Biochemist: The target is an HPt domain-containing protein from Arthrobacter: MIAVFDVAVFDRLIDDLDSRVIALNFLRDFTEMLDDRMNAIEQALKAESFDESLRSLHSLRASAAMIGARQLDASTTLALETKHFEATAIGPLVRKLQGQADLFRTASARIATLDDSVEHHANARRRA

The starting antibody Fv, numbered sequentially along each chain, is: VH: QVQLQESGPGLVAPSQSLSITCTVSGFSFPDHSINWVRQPPGKGLEWLGMIDDLAVVSYNSALKSRLSISKDNSKSQVFLKMNSLHTDDTARYYCARAEEEVIVYWGQGTTLTVSS VL: DIVLTQSPASLSASVGETVTITCRASGNIKDKLAWYQQKQGKSPQLLVYYASNLEDGVPSRFSGSGSGTQYSLKINSLQPEDFGSYYCQHNEGFYRTFGGGTKLEIK

The predicted pose of the binder on its target:
Amino acid sequence: MIAVFDVAVFDRLIDDLDSRVIALNFLRDFTEMLDDRMNAIEQALKAESFDESLRSLHSLRASAAMIGARQLDASTTLALETKHFEATAIGPLVRKLQGQADLFRTASARIATLDDSVEHHANARRRA
Amino acid sequence: QVQLQESGPGLVAPSQSLSITCTVSGFSFPDHSINWVRQPPGKGLEWLGMIDDLAVVSYNSALKSRLSISKDNSKSQVFLKMNSLHTDDTARYYCARAEEEVIVYWGQGTTLTVSS
Amino acid sequence: DIVLTQSPASLSASVGETVTITCRASGNIKDKLAWYQQKQGKSPQLLVYYASNLEDGVPSRFSGSGSGTQYSLKINSLQPEDFGSYYCQHNEGFYRTFGGGTKLEIK
């Protein structure tokens, strides 16, 4: 599996915003919108709406690239290179994107708890 | 007991790509981060990057454009890929397992020679 | 990136002497510093973690200290098996950096 999350991309967002708190809010908002974005992609593909399919895929890819969601960025990029979607390919694509979104949700929680690492360090050696 | 074994091509031409596999044995592979570290002959240790239990990656900033780290939890394997090799990339390459962010267990390393 | 400046780069000492190796960080690493020993031809081995915690099985003649940006490894009463190379390494955040190393040689 390729990376779920690339820290250097998120660090650049923190630098651009000059605020870790604001960058974490963007991370939270991206994560919370994932179900709605998956639904929008699925509906556009099932409706055979080419313009809406491109718009919804481009929107997810741009957000994923900005935040550092490597799997979602790669999968939406590949999907945007596909000129035609067979009806039998839509379900597998949406399931793949949803699985990657689930992995990203779990990883983003790790980013939010990084500031607690000192306490976790004190306990780490006992659990080995 | 935790053990790590690196496996790589040994000899590679410049401009080609490197792929090294780290095979980990032990009970808790998915729960730990794996770090990649290299050491050129007669020189010091250089951290290359890591992948954690959630597939969060970070890379040495000087090298990140050429590096990719991925894993297969079902095979207890971590992969290092490096593109656009130079002769300066000649080194012993280690994978190492961290426990709560501290590197504890090291593989024996595998030597990569980049020669033309 | 945090740069670790390790000194001295090389050091000659006799068995029984006490030596100190220093590691200076370019920014606050919040005590998240480890020390490694590497004997010639071998993989590195952890000595100290979190600046001052001795890894299990490491002799008590090794000790780590420091905070913020300045850290030290002290080796009391050097033994023949202590000669080799020593590296500091930080683990603050998601990035890691090694110091340049210190080669400890027998005088």
């Amino acid at each position: 599996m390729i990376a779920v999350f690339d820290v250097a991309v998120f660090d650049r967002l923190i630098d651009d915003l000059d605020s870790r708190v604001i960058a974490l809010n963007f991370l939270r908002d991206f994560t919370e919108m994932l179900d709605d974005r998956m639904n929008a992609i699925e509906q556009a593909l099932k409706a055979e709406s080419f313009d809406e399919s491109l718009r919804s895929l481009h929107s997810l890819r741009a957000s994923a690239a900005m935040i550092g969601a490597r799997q979602l960025d790669a999968s939406t990029t590949l999907a945007l290179e596909t000129k035609h979607f067979e009806a039998t390919a839509i379900g597998p694509l949406v399931r793949k994107l949803q699985g990657q979104a689930d992995l990203f949700r779990t990883a983003s929680a790790r980013i939010a708890t990084l500031d607690d690492s000192v306490e976790h360090h004190a306990n780490a050696r006992r659990r080995a | 007991q935790v053990q790590l074994q690196e496996s790589g091509p040994g000899l590679v031409a410049p401009s080609q790509s490197l792929s090294i596999t780290c095979t980990v044995s032990g009970f808790s592979f998915p729960d730990h981060s794996i770090n990649w570290v290299r050491q050129p002959p007669g020189k010091g240790l250089e951290w290359l990057g890591m992948i954690d239990d959630l597939a969060v990656v970070s890379y040495n900033s000087a090298l990140k454009s050429r590096l990719s780290i991925s894993k297969d939890n079902s095979k207890s394997q971590v992969f290092l890929k490096m593109n656009s090799l130079h002769t300066d990339d000649t080194a012993r390459y280690y994978c190492a397992r961290a426990e709560e962010e501290v590197i504890v267990y090291w593989g024996q390393g595998t030597t990569l020679t980049v020669s033309s | 990136d945090i740069v670790l400046t390790q000194s001295p780069a090389s050091l000659s000492a006799s068995v029984g002497e006490t030596v100190t190796i220093t590691c200076r960080a370019s920014g606050n690493i919040k005590d998240k510093l480890a020390w490694y020993q590497q004997k010639q031809g071998k993989s590195p081995q952890l000595l100290v973690y979190y600046a001052s915690n001795l890894e299990d099985g490491v002799p008590s003649r090794f000790s780590g200290s420091g905070s913020g940006t300045q850290y030290s490894l002290k080796i009391n009463s050097l033994q023949p098996e202590d000669f080799g190379s020593y590296y500091c390494q930080h683990n603050e955040g998601f990035y890691r950096t090694f110091g340049g190393g210190t080669k400890l040689e027998i005088k």

Structural biologist: All structures and binding changes here are computed predictions, not measurements.

Biochemist: The first trial is VH p.Asp31Arg, in CDR-H1, where the aspartate has no steady target contact. Does it reduce predicted affinity?

Structural biologist: No, it raises it, so this becomes the template, our running best. Arg31 lies near the target's Arg110, a like charge, which hardly explains the gain. Elsewhere, VH Glu100 gains a hydrogen bond to His121, while VH Glu99 loses its salt bridge to Arg125.

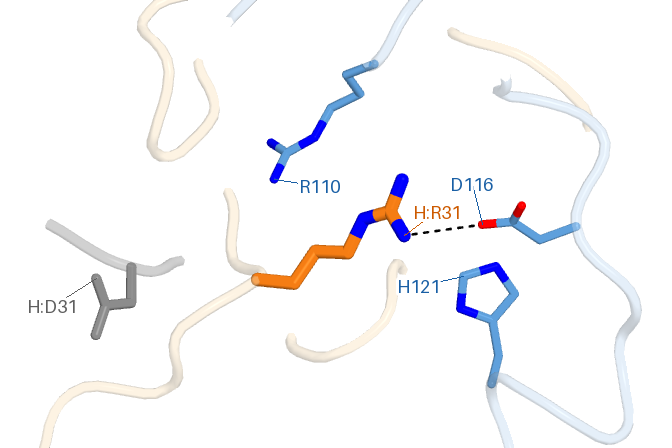
VH p.Asp31Arg near target Arg110, Asp116 and His121, with the old side chain gray, the new one orange and target residues blue. In every panel, a dashed line is a polar contact in that particular model; the text follows the consensus of the predictions, so the two can differ.

Biochemist: VH Leu54, in CDR-H2, rests against the target's helical Thr106, Ala107 and Arg110. Should p.Leu54Asp go into affinity maturation?

Structural biologist: No; it seems to undermine predicted binding badly. Aspartate keeps Ala107 and forms a salt bridge with Arg110, but loses Thr106. The charge pair apparently cannot replace leucine's fit.

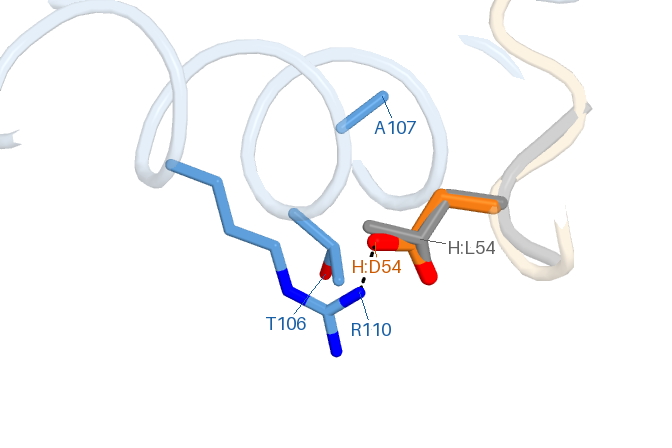
VH p.Leu54Asp with target Thr106, Ala107 and Arg110.

Biochemist: VH Val56 touches the target's Phe5 and Ala107. True or false: p.Val56Ile is predicted to bind less tightly than the template.

Structural biologist: False; it is modelled as tighter and carries forward. Isoleucine keeps both contacts and reaches Arg110 and Ile111, so the extra carbon probably fills nonpolar space.

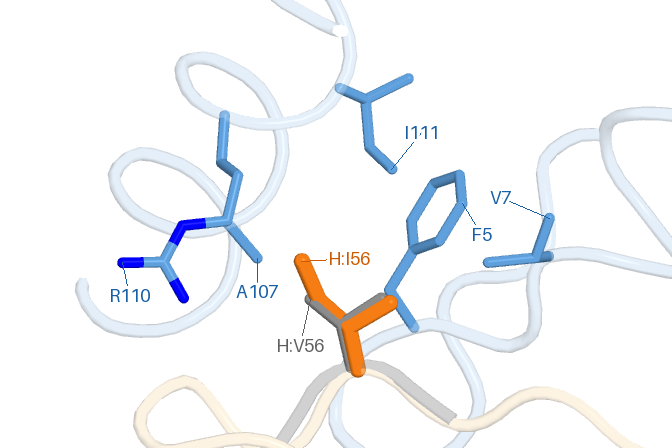
VH p.Val56Ile among target Phe5, Ala107, Arg110 and Ile111.

Biochemist: VH Ala55 makes backbone hydrogen bonds to the target's Val4 and Phe5. VL Tyr49 touches Arg125, and VL Tyr95 touches Val7 and hydrogen-bonds to Asp11. Does VH p.Ala55Asn + VL p.Tyr49Trp + VL p.Tyr95Gly reduce predicted affinity?

Structural biologist: Yes, sharply, and no reliable complex emerges. Glycine removes Tyr95's ring and hydroxyl, a plausible cause, but the mutations cannot be separated.

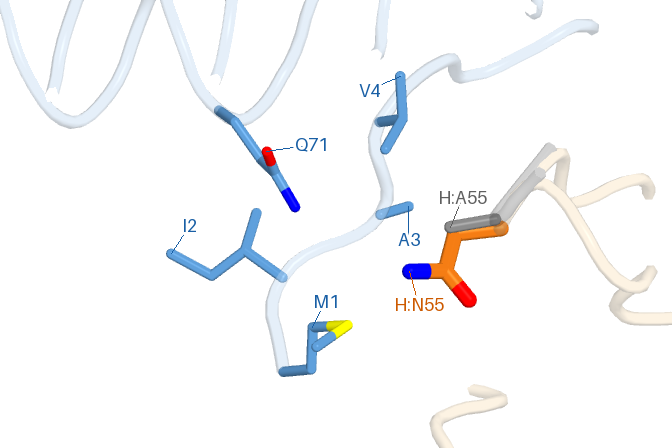
VH p.Ala55Asn beside target Met1 through Val4.

Biochemist: VH Glu100 contacts the target's His121, Ala124 and Arg125; VL Tyr50 contacts Val118, His121 and Ala122. With Ala55 changing too, should VH p.Ala55Asp + VH p.Glu100Tyr + VL p.Tyr50Leu go into maturation?

Structural biologist: No; predicted binding falls steeply, and the docking is uncertain. Residues facing both ends of the target change together, so none takes the blame alone.

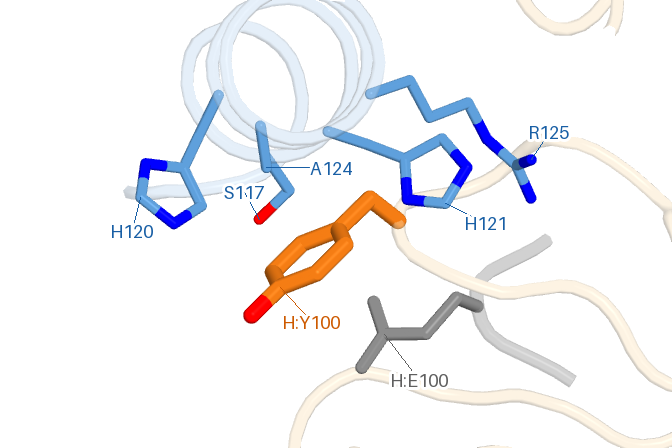
VH p.Glu100Tyr with target His121, Ala124 and Arg125.

Biochemist: VH Tyr59 grazes the target's Asp6, while VH Leu54 holds the helix and VL Tyr49 meets Arg125. True or false: VH p.Leu54Arg + VH p.Tyr59Leu + VL p.Tyr49Asp weakens predicted binding.

Structural biologist: True, greatly, with no trustworthy placement. An arginine beside the target's Arg110 could be repelled, though the other mutations may contribute.

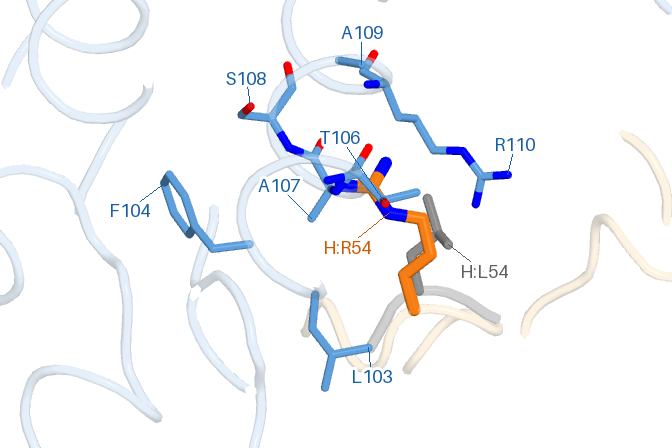
VH p.Leu54Arg laid onto the template's pose, near target Thr106, Ala107 and Arg110.

Biochemist: Does VH p.Ala55Leu alone, where alanine lies against the target's Val4, reduce predicted affinity?

Structural biologist: No, it stays about level, and Ala55 remains. Leucine preserves the backbone bonds and adds Met1 and Ala3, while VH Lys71 stops resting on Met1. The backbone may matter more here than added bulk.

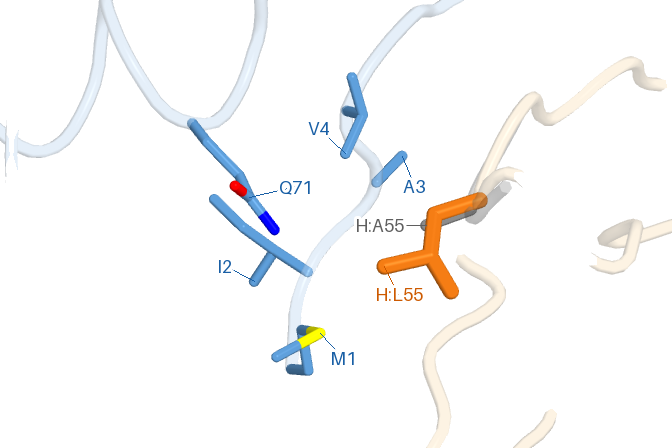
VH p.Ala55Leu with target Met1, Ala3 and Val4.

Biochemist: VL Tyr50, in CDR-L2, covers the target's Val118, His121 and Ala122. Should p.Tyr50Arg go into maturation?

Structural biologist: No; it seems to weaken computed binding. Arginine finds no lasting partner, the binder shifts, and VH Glu100 loses His121 and Ala124. The ring probably steadies this patch in the template.

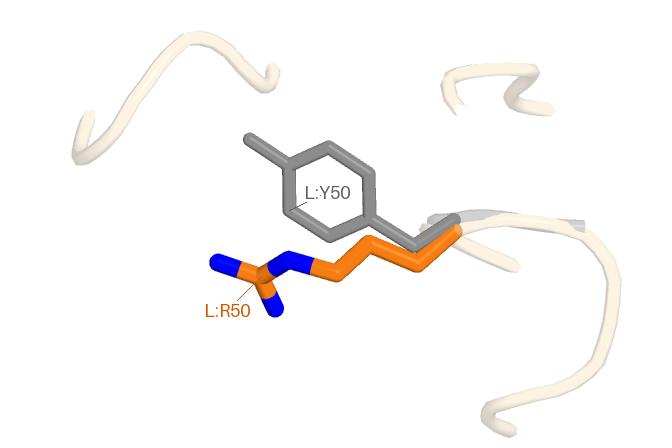
VL p.Tyr50Arg, with the old binder laid onto the new pose and no target residue close enough to draw.

Biochemist: VH Val104, in CDR-H3, only brushes the target's Arg125. True or false: p.Val104Ile is expected to bind less tightly.

Structural biologist: False; predicted binding is roughly equal, so valine stays. Isoleucine sits more fully against Arg125, but that contact seems to add little.

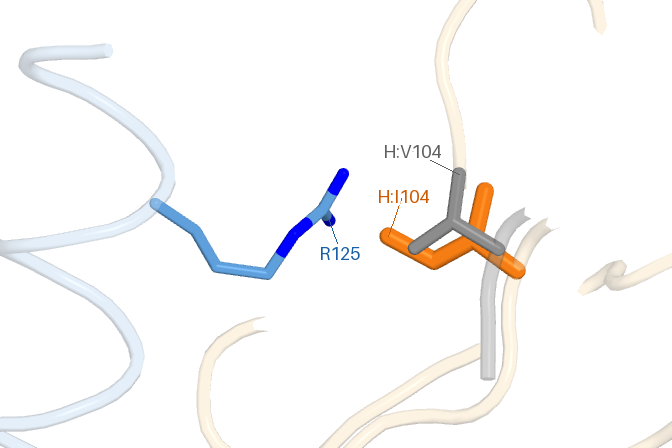
VH p.Val104Ile beside target Arg125.

Biochemist: Back to VH Leu54, against the target's Thr106, Ala107 and Arg110. Does p.Leu54Phe reduce predicted affinity?

Structural biologist: Yes, by a lot. Phenylalanine touches the same residues, but VH Asp53 loses its salt bridge to Arg110, while VH Glu101 gains one. Taken with the aspartate result, this suggests that leucine's shape matters as well as its hydrophobicity.

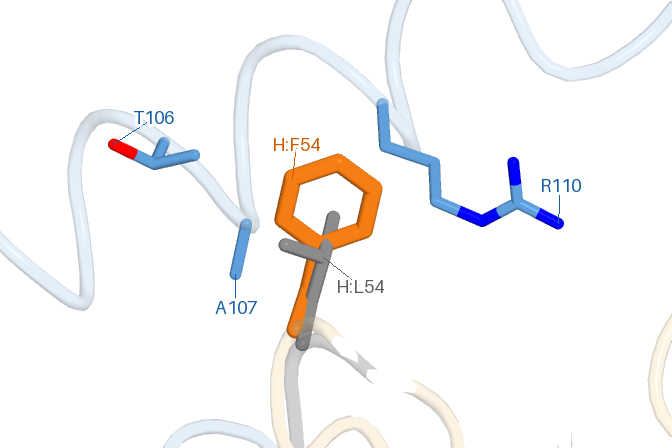
VH p.Leu54Phe against target Thr106, Ala107 and Arg110.

Biochemist: VL Lys32, in CDR-L1, touches the target's Val118. Should p.Lys32Tyr go into maturation?

Structural biologist: Optional; predicted binding seems unaffected, and the template keeps lysine. Tyrosine retains Val118, adds His121 and hydrogen-bonds to the Asp116 backbone, so extra contacts need not bring a gain.

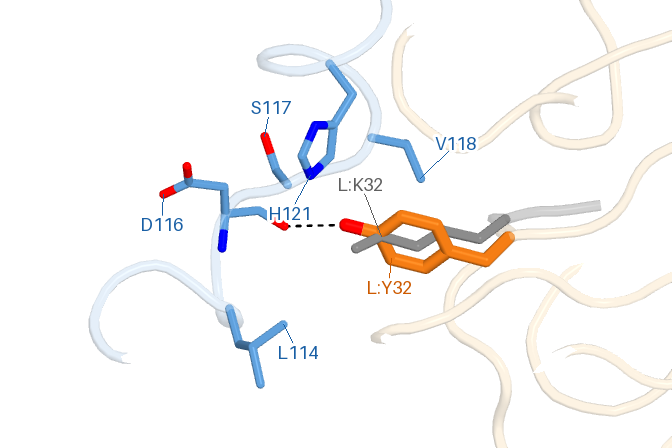
VL p.Lys32Tyr near target Asp116, Val118 and His121.

Biochemist: VH Phe29 touches the target's Ala128, VH Ala55 pairs with Val4 and Phe5, and VL Arg96 has no stable target partner. True or false: VH p.Phe29Leu + VH p.Ala55Leu + VL p.Arg96Leu loosens predicted binding.

Structural biologist: True. Leu55 keeps its backbone bonds, but neither Leu29 nor Leu96 holds the target, and VH Ile56 loses Phe5. Since Leu55 alone is neutral, suspicion falls on the other two, perhaps through altered loop shape.

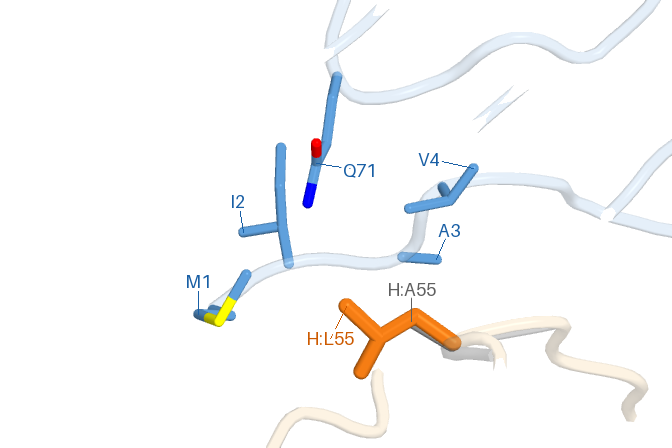
VH p.Ala55Leu alongside target Met1, Ala3 and Val4.

Biochemist: VL Tyr95, in CDR-L3, leans on the target's Val7 and hydrogen-bonds to Asp11. Does p.Tyr95Thr reduce predicted affinity?

Structural biologist: Yes, severely, leaving the binding arrangement unresolved. Threonine has a hydroxyl too, but probably lacks the reach to cover Val7 and meet Asp11. This single mutation isolates the tyrosine's importance.

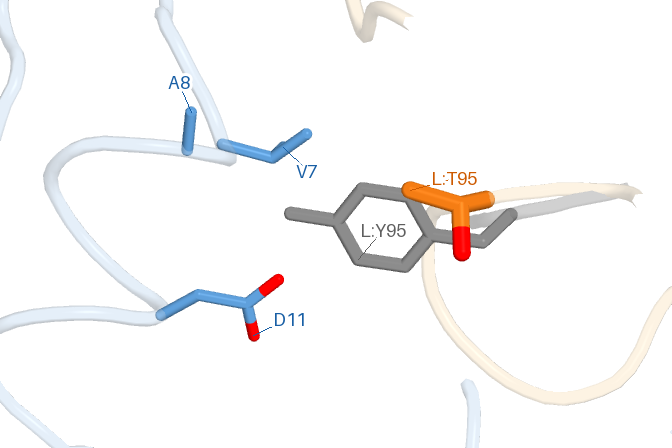
VL p.Tyr95Thr with target Val7, Ala8 and Asp11.

Biochemist: VL Phe94 touches the target's Val7, Ile111 and Leu114, next to VL Tyr95 on Val7 and Asp11. VH Ile56 lies between Phe5 and the helix. Should VH p.Ile56Glu + VL p.Phe94Leu + VL p.Tyr95Ile go into maturation?

Structural biologist: No; modelled binding drops heavily, without a dependable structure. Burying a charge could hurt, as could removing two rings, and losing Tyr95 may be enough by itself.

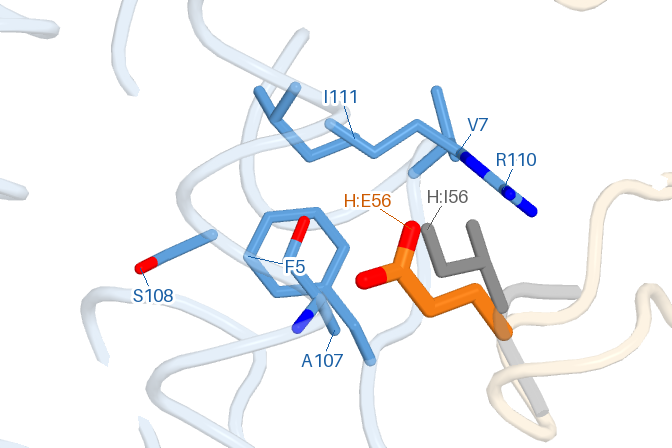
VH p.Ile56Glu laid onto the template's pose, among target Phe5, Ala107, Arg110 and Ile111.

Biochemist: VH Glu101 skims the target's His121, VL Tyr49 meets Arg125, and VL Phe94 sits on Val7, Ile111 and Leu114. True or false: VH p.Glu101Arg + VL p.Tyr49Lys + VL p.Phe94Tyr is predicted to bind less tightly.

Structural biologist: False; it is computed to bind more tightly and becomes the template. The binder shifts, and Tyr94 keeps Val7 and Leu114 but loses Ile111. Neither Arg101 nor Lys49 engages the target steadily, so the contacts leave the gain unexplained.

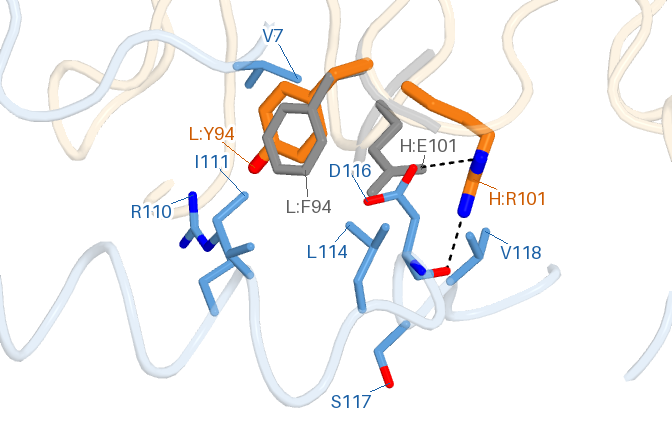
VL p.Phe94Tyr and VH p.Glu101Arg, with target Val7, Ile111, Leu114 and Asp116.

Biochemist: VH Glu100 now has no firm target contact, VL Glu92 grazes the target's Asp116, and VL Tyr94 touches Val7 and Leu114. Does VH p.Glu100Lys + VL p.Glu92Gln + VL p.Tyr94Phe reduce predicted affinity?

Structural biologist: Yes, drastically, and the complex cannot be placed reliably. Phe94 is tolerated in earlier templates, so the charge changes are suspects, but nothing isolates them.

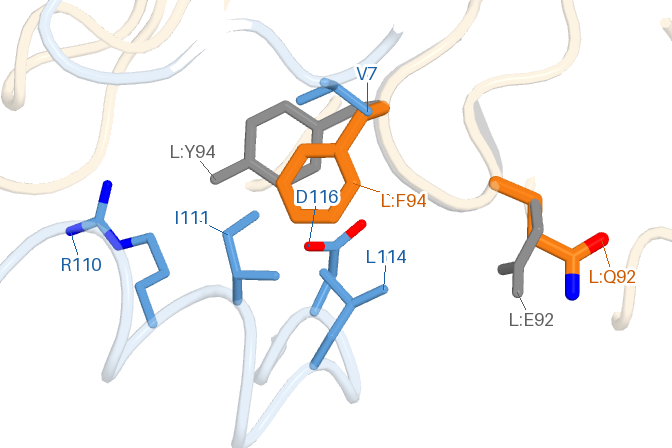
VL p.Tyr94Phe and VL p.Glu92Gln laid onto the template's pose, near target Val7, Leu114 and Asp116.

Biochemist: VH Arg101 has no persistent target partner. Should the reversion p.Arg101Glu go into maturation?

Structural biologist: Optional; predicted binding is about the same, so arginine stays. The pose moves, but glutamate finds no steady contact either. The earlier gain therefore probably comes from VL Lys49, VL Tyr94 or both.

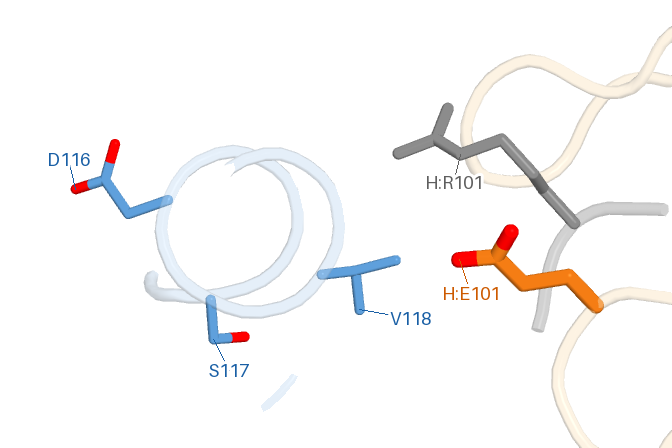
VH p.Arg101Glu near target Asp116, Ser117 and Val118.

Biochemist: Which design comes out best overall?

Structural biologist: It is VH p.Asp31Arg + VH p.Val56Ile + VH p.Glu101Arg + VL p.Tyr49Lys + VL p.Phe94Tyr, predicted to bind far better than the start, with a confidently modelled interface. Its sequence is: VH: QVQLQESGPGLVAPSQSLSITCTVSGFSFPRHSINWVRQPPGKGLEWLGMIDDLAIVSYNSALKSRLSISKDNSKSQVFLKMNSLHTDDTARYYCARAEERVIVYWGQGTTLTVSS VL: DIVLTQSPASLSASVGETVTITCRASGNIKDKLAWYQQKQGKSPQLLVKYASNLEDGVPSRFSGSGSGTQYSLKINSLQPEDFGSYYCQHNEGYYRTFGGGTKLEIK

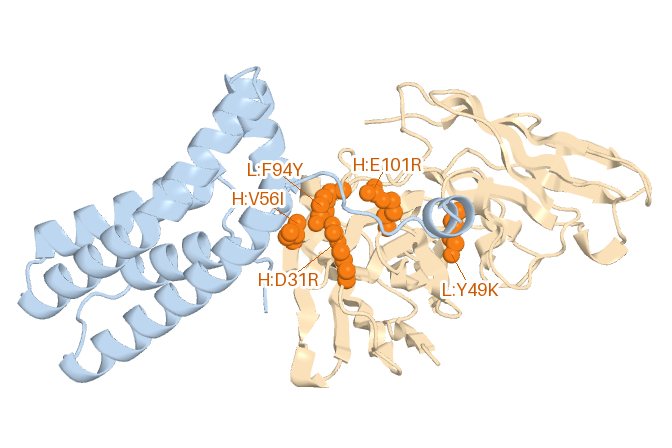
The final complex, with the target pale blue, the binder pale orange and side chains that differ from the start as orange spheres.

Biochemist: What does this target want from a binder?

Structural biologist: The predictions favor an interface carried by CDR-H2 and CDR-L3. VH Ala55 and Val57 pair through their backbones with the target's Val4, Phe5 and Val7, while acidic VH Asp52 and Asp53 form salt bridges with Arg110. Aliphatic side chains suit the adjoining surface: leucine at VH 54 against Thr106 and Arg110, and isoleucine at VH 56 between Phe5 and Ile111.

They also favor a ring at VL 94 over Val7 and Leu114, and tyrosine at VL 95 to reach Asp11. Arginine at VH 31 helps, for unclear reasons.

The changes to avoid are charge or an aromatic ring at VH 54, a smaller residue at VL 95, and arginine at VL 50. Extra contacts from VH 55, VH 104 or VL 32 bring no clear predicted benefit.